# Shaping a minibinder for a STAS domain

The target is a STAS domain-containing protein from Rhodanobacteraceae, possibly just one domain of it.

Target sequence: MATADIVNGLPDGTDRRAAERVLRAIGESYGLKPEILRLDDPFSALGAIDSWSLGRGQEALEKWLKDNGVLHLKSPPRTIRDLITFVLSS

The site combines nonpolar target residues (L32, I36, P42, A45, L46, A48, I49) with charged ones (K33, R38, D41). The binder is a helical, 89-residue miniprotein that meets it mainly through helix 2.

Starting binder: MSLREKILVLIKKGRKIANKLKDPKERIASDKLLQNVELAASARMALKAALDGANYINGIPSPDLKDFKKLAKVLVKTVKAYVKEVDNQ

Folding the sequences together gives this model.
């Protein structure tokens, strides 16, 4: 599924280009193509084969978020939708 | 058609099937297998990861994986043949 089609599931008025950038960062952090992700996928599913890659993905994503000015994530988001929504409201 | 070209055709087909899977763990594991097969066609170290991924997927009792399991069986056989062909050159 194209990344533009994936982010169309976000509310009208959402900055779709910014949402796509976050989606691509999630994919890159976990070593996954962003086109395979879905908004309601839990982050726990992103290490489906092994838990080691899940921890590395989380660390890489936290670094990306910090580097892009997202500083005060109080609790880990459960789904990809939750993270994108948090980043865009920051 | 060369073995490499057949692998690329199977990967393209596999992505279409994997993108339709509703369960996120099945969808992501299937895509990861395809990524590892794609990498194995250019680096031998990824062959073990692709075989491990195929074994993992084969062990999931999901009817939704039927078409992907069929494709993965052919894909793994083809990748093994390609790696053997390359090793003999």
């Amino acid at each position: 599924m194209a990344t533009a089609d994936i982010v169309n599931g976000l509310p009208d008025g959402t900055d779709r280009r910014a949402a796509e950038r976050v989606l691509r960062a999630i994919g890159e952090s976990y070593g996954l193509k962003p086109e395979i992700l879905r908004l309601d996928d839990p982050f726990s599913a992103l290490g489906a084969i092994d838990s080691w890659s899940l921890g590395r993905g989380q660390e890489a994503l936290e670094k990306w978020l910090k580097d892009n000015g997202v500083l005060h994530l109080k609790s880990p988001p459960r789904t990809i939708r939750d993270l994108i929504t948090f980043v865009l409201s920051s | 058609m060369s073995l490499r070209e057949k692998i690329l055709v199977l990967i393209k087909k596999g992505r279409k099937i994997a993108n339709k899977l509703k369960d996120p763990k099945e969808r992501i594991a299937s895509d990861k297998l395809l990524q590892n097969v794609e990498l194995a066609a250019s680096a031998r170290m990824a062959l073990k990861a692709a075989l491990d991924g195929a074994n993992y997927i084969n062990g999931i009792p999901s009817p939704d994986l039927k078409d992907f399991k069929k494709l993965a069986k052919v894909l793994v056989k083809t990748v093994k043949a390609y790696v053997k062909e390359v090793d003999n050159q």

Every structure and binding verdict here comes from computation, not experiment. Each variant adds mutations to the parent sequence, meaning the best binder so far.

## Variant 1

Suppose someone swapped in K25E, D31L and G59K. Would that be an upgrade for binding?

Prediction: Yes, a large upgrade, and this becomes the parent sequence. Leucine replaces aspartate against target I36, plausibly a better match for that nonpolar side chain. Binder position 25 shifts from target A45 to A48, while 59 makes no lasting contact. Binder Q35 gains a hydrogen bond to target K33's backbone, and E38 a salt bridge to its side chain, though a few other contacts fade. No mutation earns the credit alone.

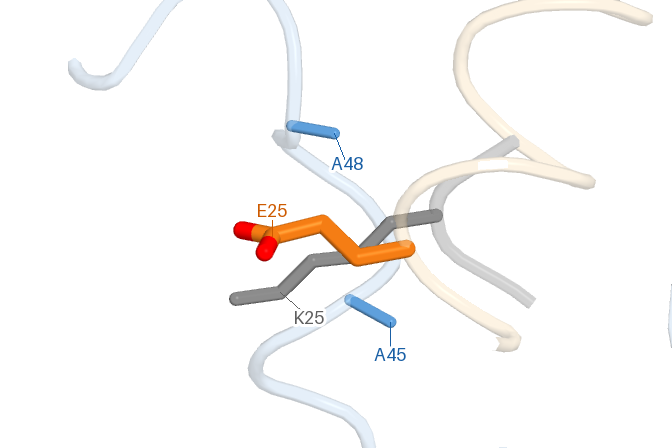
K25E near target A45 and A48, with the old side chain gray, the new one orange and target residues blue. The close-ups each come from a single predicted structure, whose polar contacts are dashed; the text goes by what most predictions agree on, which may be fewer bonds.

## Variant 2

Would the N19Y, R27Q and I28G variant outcompete the parent sequence for the target?

Prediction: No, it would plausibly lose by far. The binder docks differently. Its R27 salt bridge to target D41 disappears, as does I28's packing against target L32, A45 and L46. Y19 hydrogen-bonds to target D41, where N19 bonded to R38, but apparently cannot compensate.

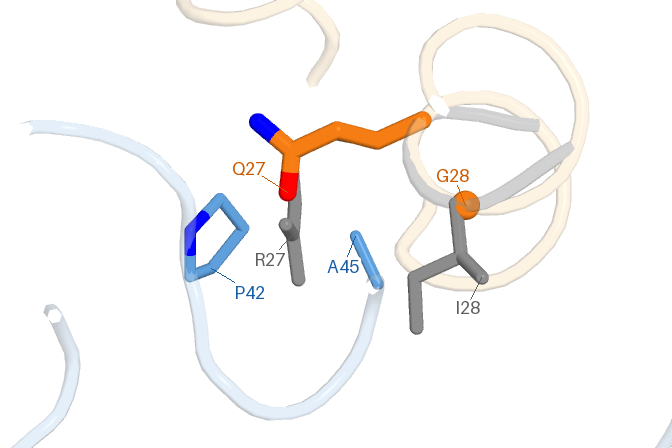
I28G and R27Q near target P42 and A45, with the old binder overlaid on the new pose.

## Variant 3

Would you expect E25L, L31R and K32S to help this binder engage the target?

Prediction: No, they should hinder it severely. No reliable bound arrangement emerges. In the parent sequence, these positions rest against target A48, I36 and L32, respectively. Putting a charge beside I36 and shortening binder K32 could both hurt.

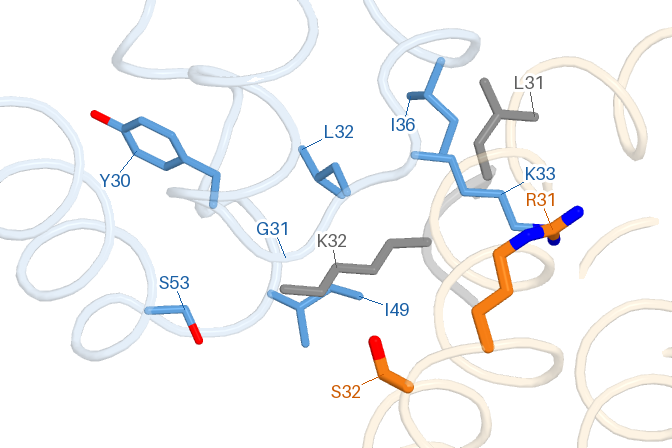
K32S and L31R overlaid on the earlier pose, near target L32, I36 and I49.

## Variant 4

Suppose someone swapped in M45K and Q89S. Would that be an upgrade for binding?

Prediction: Yes, an upgrade, and both carry forward. Neither binder position, in helix 3 and at the chain's end, holds a contact with the target before or after, so contacts do not explain the gain.

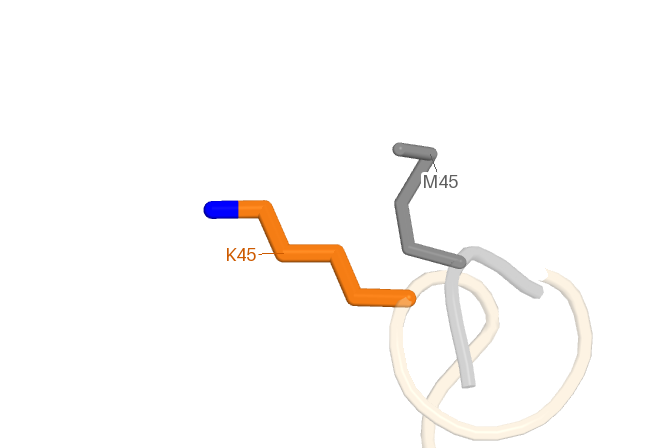
M45K, with no target residue close enough to draw.

## Variant 5

Would the P24H variant outcompete the parent sequence for the target?

Prediction: No, it would plausibly lose badly. Binder P24 in helix 2 sits against target P42, and with histidine the docking becomes uncertain. Proline's compact, rigid ring may supply a fit or backbone shape that a larger, polar ring cannot.

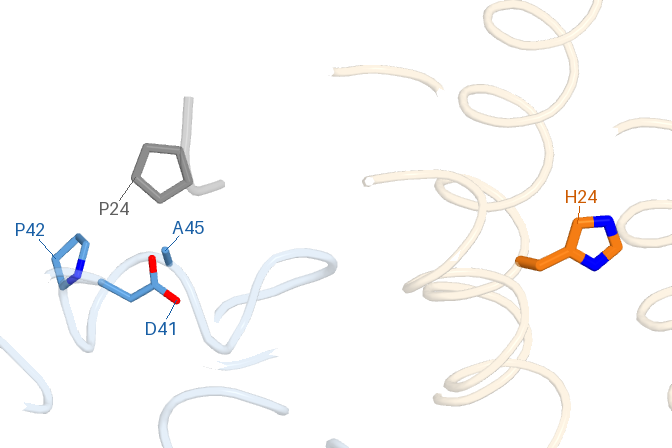
P24H overlaid on the earlier pose, near target D41, P42 and A45.

## Variant 6

Would you expect R27M and I28R to help this binder engage the target?

Prediction: No, they should greatly hinder it, leaving no dependable pose. Methionine cannot reproduce binder R27's salt bridge to target D41, and arginine brings a charge to where binder I28 nestles against target L32 and A45. Either could be responsible.

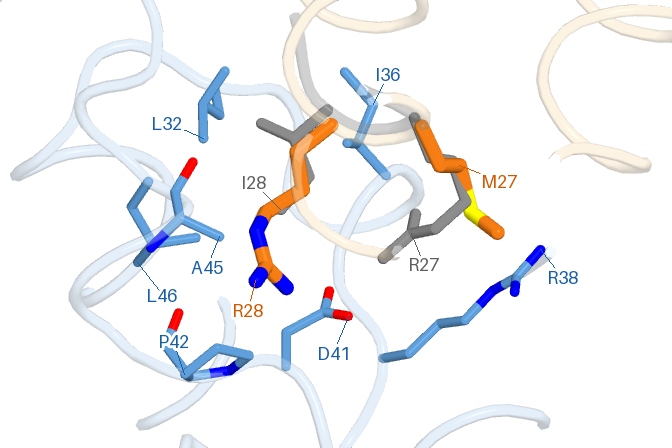
I28R and R27M overlaid on the earlier pose, near target L32, I36, D41 and A45.

## Variant 7

Suppose someone swapped in R27N. Would that be an upgrade for binding?

Prediction: No, a steep downgrade, with no convincing complex. This isolates binder R27, which pairs with target D41, hydrogen-bonds to the I36 backbone and lies against R38 despite their like charges. Asparagine probably lacks both the reach and the charge for this job.

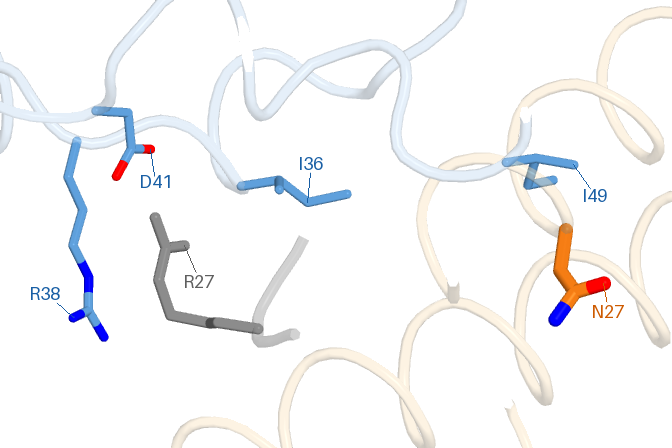
R27N overlaid on the earlier pose, near target I36, R38 and D41.

## Variant 8

Would the A43P variant outcompete the parent sequence for the target?

Prediction: Yes, plausibly by a wide margin, making it the new parent sequence. Binder position 43, in helix 3, has no persistent target contact as either residue. However, binder K32 gains packing against target I49, and binder L39 against target K33. Proline restricts the backbone, so it may help indirectly by adjusting how helix 2 sits.

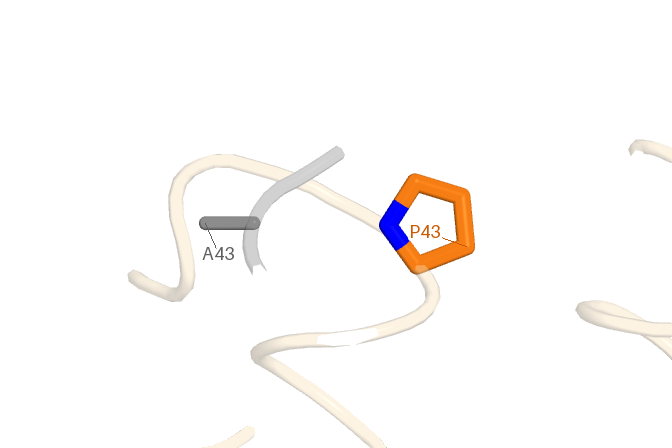
A43P with the old binder overlaid on the new pose and no target residue close enough to draw.

## Variant 9

Would you expect A29V to help this binder engage the target?

Prediction: No, engagement seems unaffected, so the parent sequence stays. Alanine only grazes target A48 and I49, whereas valine presses against A48 and W52. Meanwhile, binder I28 trades target D41 and A45 for I49, and binder Y56 loses I49. Gains and losses may cancel.

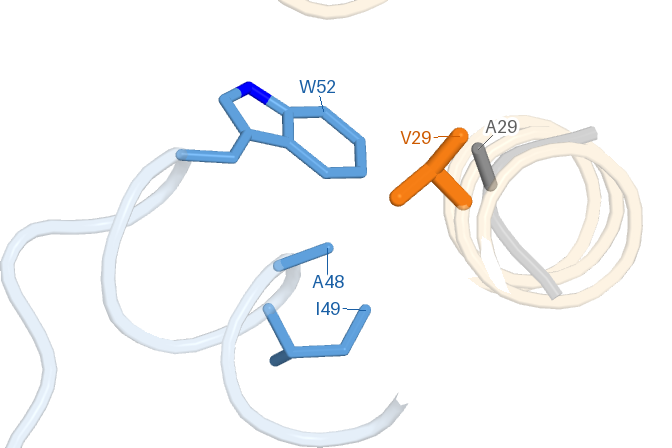
A29V near target A48, I49 and W52.

## Variant 10

Suppose someone swapped in R15K and E38M. Would that be an upgrade for binding?

Prediction: No, more of a wash, and neither is kept. Binder R15's like-charge encounter with target K33 goes away, but so does binder E38's salt bridge to it. The effects may offset each other, or both may be minor.

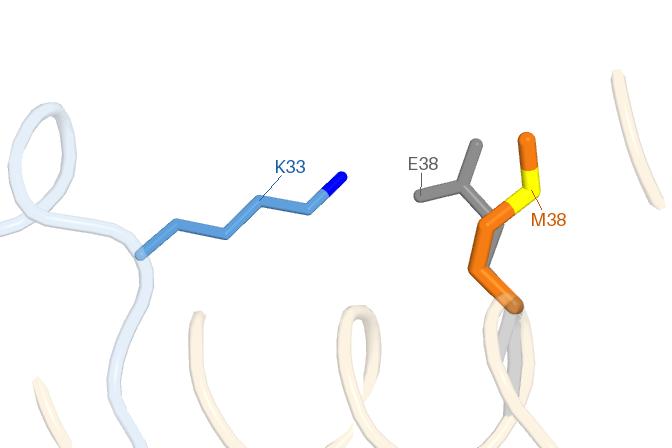
E38M near target K33.

## Variant 11

Would the I28D, L31D and A41M variant outcompete the parent sequence for the target?

Prediction: No, it would plausibly fall far behind. Both aspartates lose their predecessors' packing, including that against target L32, A45 and I36, probably because charges prefer water. In a different pose, binder loop position 41, previously unengaged, meets target M1, R38 and L39 and forms backbone hydrogen bonds with D40 and D41. New contacts need not mean a better interface.

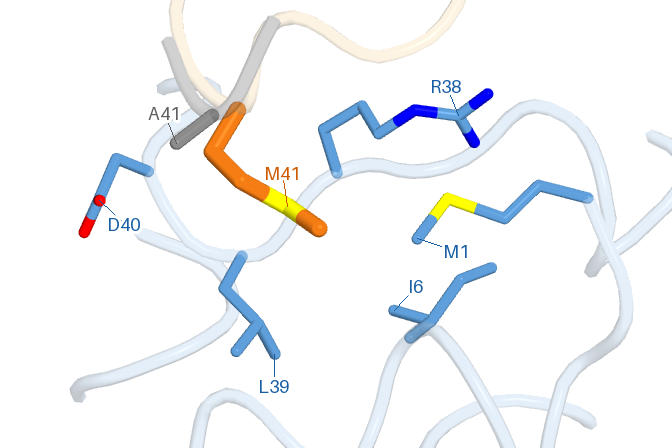
A41M near target M1, R38, L39 and D40, with the old binder overlaid on the new pose.

## Variant 12

Would you expect R27E, L31F and L33M to help this binder engage the target?

Prediction: No, they should hinder it sharply, with no trustworthy docking. Glutamate puts a negative charge where arginine paired with target D41, a likely culprit given R27N. Phenylalanine may also crowd target I36, while binder L33 only brushed target I49.

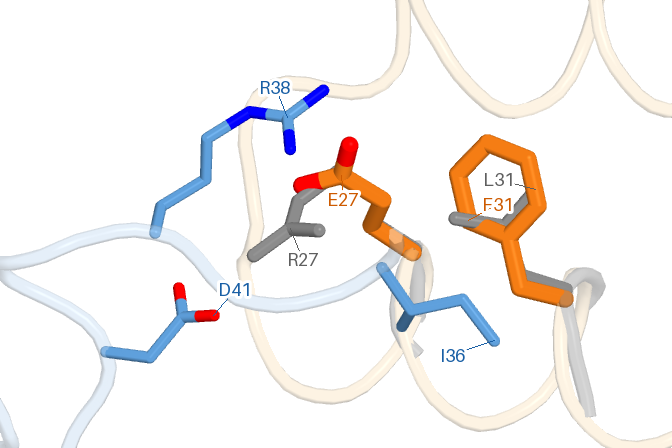
R27E and L31F overlaid on the earlier pose, near target I36, R38 and D41.

## Variant 13

Suppose someone swapped in Q35A. Would that be an upgrade for binding?

Prediction: No, a major downgrade. Binder Q35 hydrogen-bonds to the backbone of target G31 and K33 and leans on K33. Alanine does neither, and binder L39 also loses K33. Glutamine's amide appears to fasten helix 2 to this target loop.

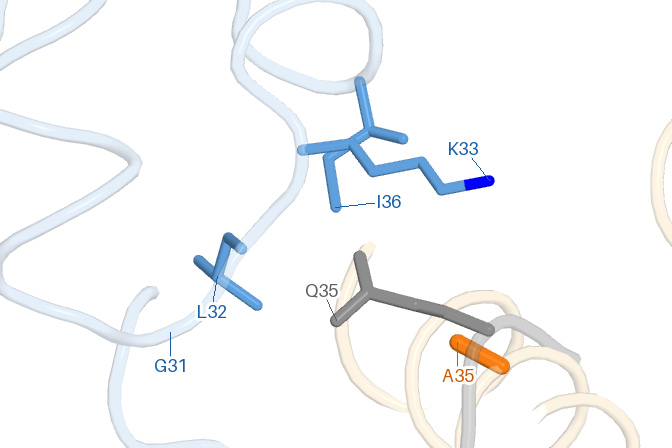
Q35A near target G31, L32 and K33.

## Variant 14

Would the I28V variant outcompete the parent sequence for the target?

Prediction: Plausibly not; they look evenly matched, so isoleucine stays. Valine keeps contact with target L32 and exchanges D41 and A45 for L46. This spot seems to tolerate a slightly smaller branched, nonpolar side chain.

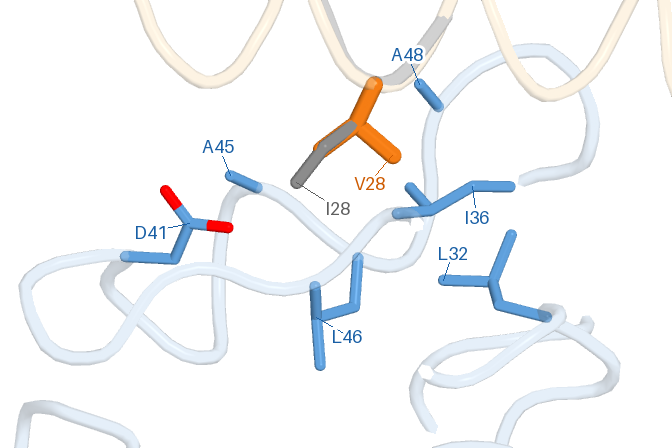
I28V near target L32, D41, A45 and L46.

## Variant 15

Would you expect N19L, Q35L and L39I to help this binder engage the target?

Prediction: No, they should hinder it greatly. Leucine side chains cannot form the hydrogen bonds from binder N19 to target R38 or from binder Q35 to the target loop, and binder I39 loses target K33. Binder K32 finds new hydrogen bonds to the target backbone, apparently too little in return.

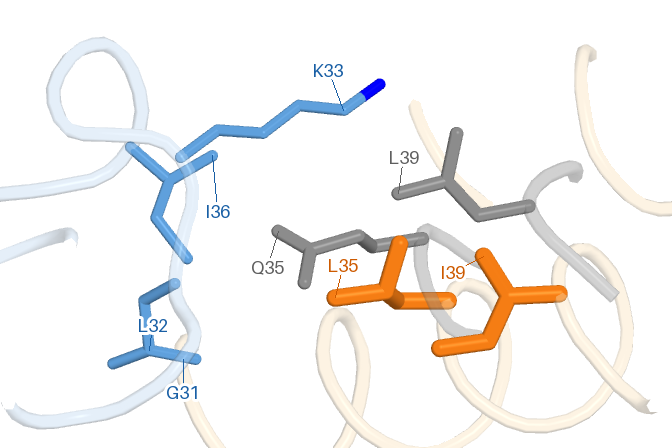
Q35L and L39I near target G31, L32 and K33.

## Variant 16

Suppose someone swapped in A29V, Q35W and Y56I. Would that be an upgrade for binding?

Prediction: No, a large downgrade. Tryptophan lies against target L32 and K33 but lacks glutamine's hydrogen bonds. In helix 3, binder I56 loses tyrosine's contacts with target A48 and I49, which binder V29 now presses against. Since A29V alone looks neutral, suspicion falls on the other two.

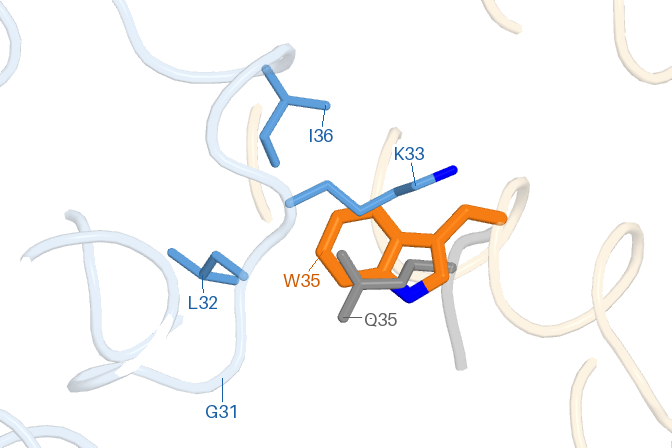
Q35W near target G31, L32 and K33.

## Variant 17

Would the E25R and L31I variant outcompete the parent sequence for the target?

Prediction: No, it would plausibly lose. Binder E25 only skims target A45 and A48, whereas arginine packs against A45 and hydrogen-bonds to S44. Binder I31 still meets target I36, but binder L39 loses target K33. These contacts do not clearly explain the decline.

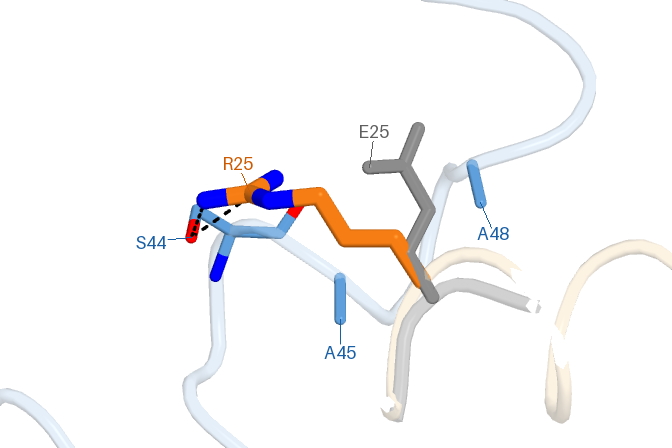
E25R near target S44, A45 and A48.

## What the predictions favor

The best design is variant 8, carrying K25E, D31L, A43P, M45K, G59K and Q89S. Its modelled interface is confident, and it is predicted to bind far better than the starting binder.

Final binder: MSLREKILVLIKKGRKIANKLKDPEERIASLKLLQNVELAASPRKALKAALDGANYINKIPSPDLKDFKKLAKVLVKTVKAYVKEVDNS

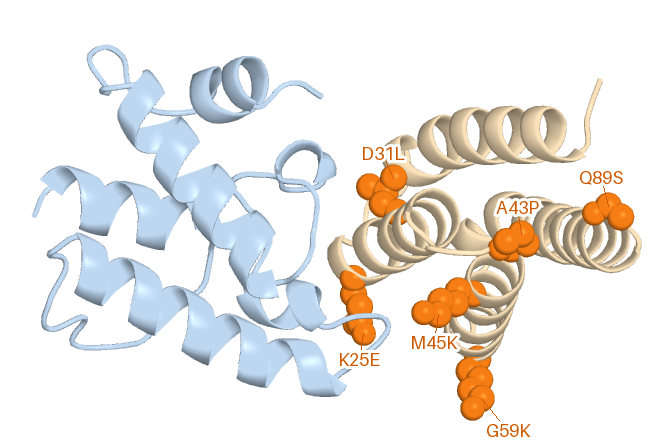
The final complex, with the target pale blue, the binder pale orange and side chains changed from the start as orange spheres.

The predictions favor a helix 2 with a nonpolar center and precise polar anchors. Single mutations support three binder residues most directly: R27, long and positive, for target D41 and the I36 backbone; Q35, an amide, for the G31 and K33 backbone; and compact P24 against target P42.

Between the anchors, the models favor isoleucine or valine at binder position 28, facing target L32, and leucine at 31, facing target I36, though that leucine is never tested alone. Binder N19, K32, L39 and Y56 add contacts whose individual worth is unresolved. Outside the interface, binder P43 is favored too.

The predictions argue against replacing the anchors, putting charges at binder position 28 or 31, and giving up Q35's hydrogen bonds for nonpolar bulk.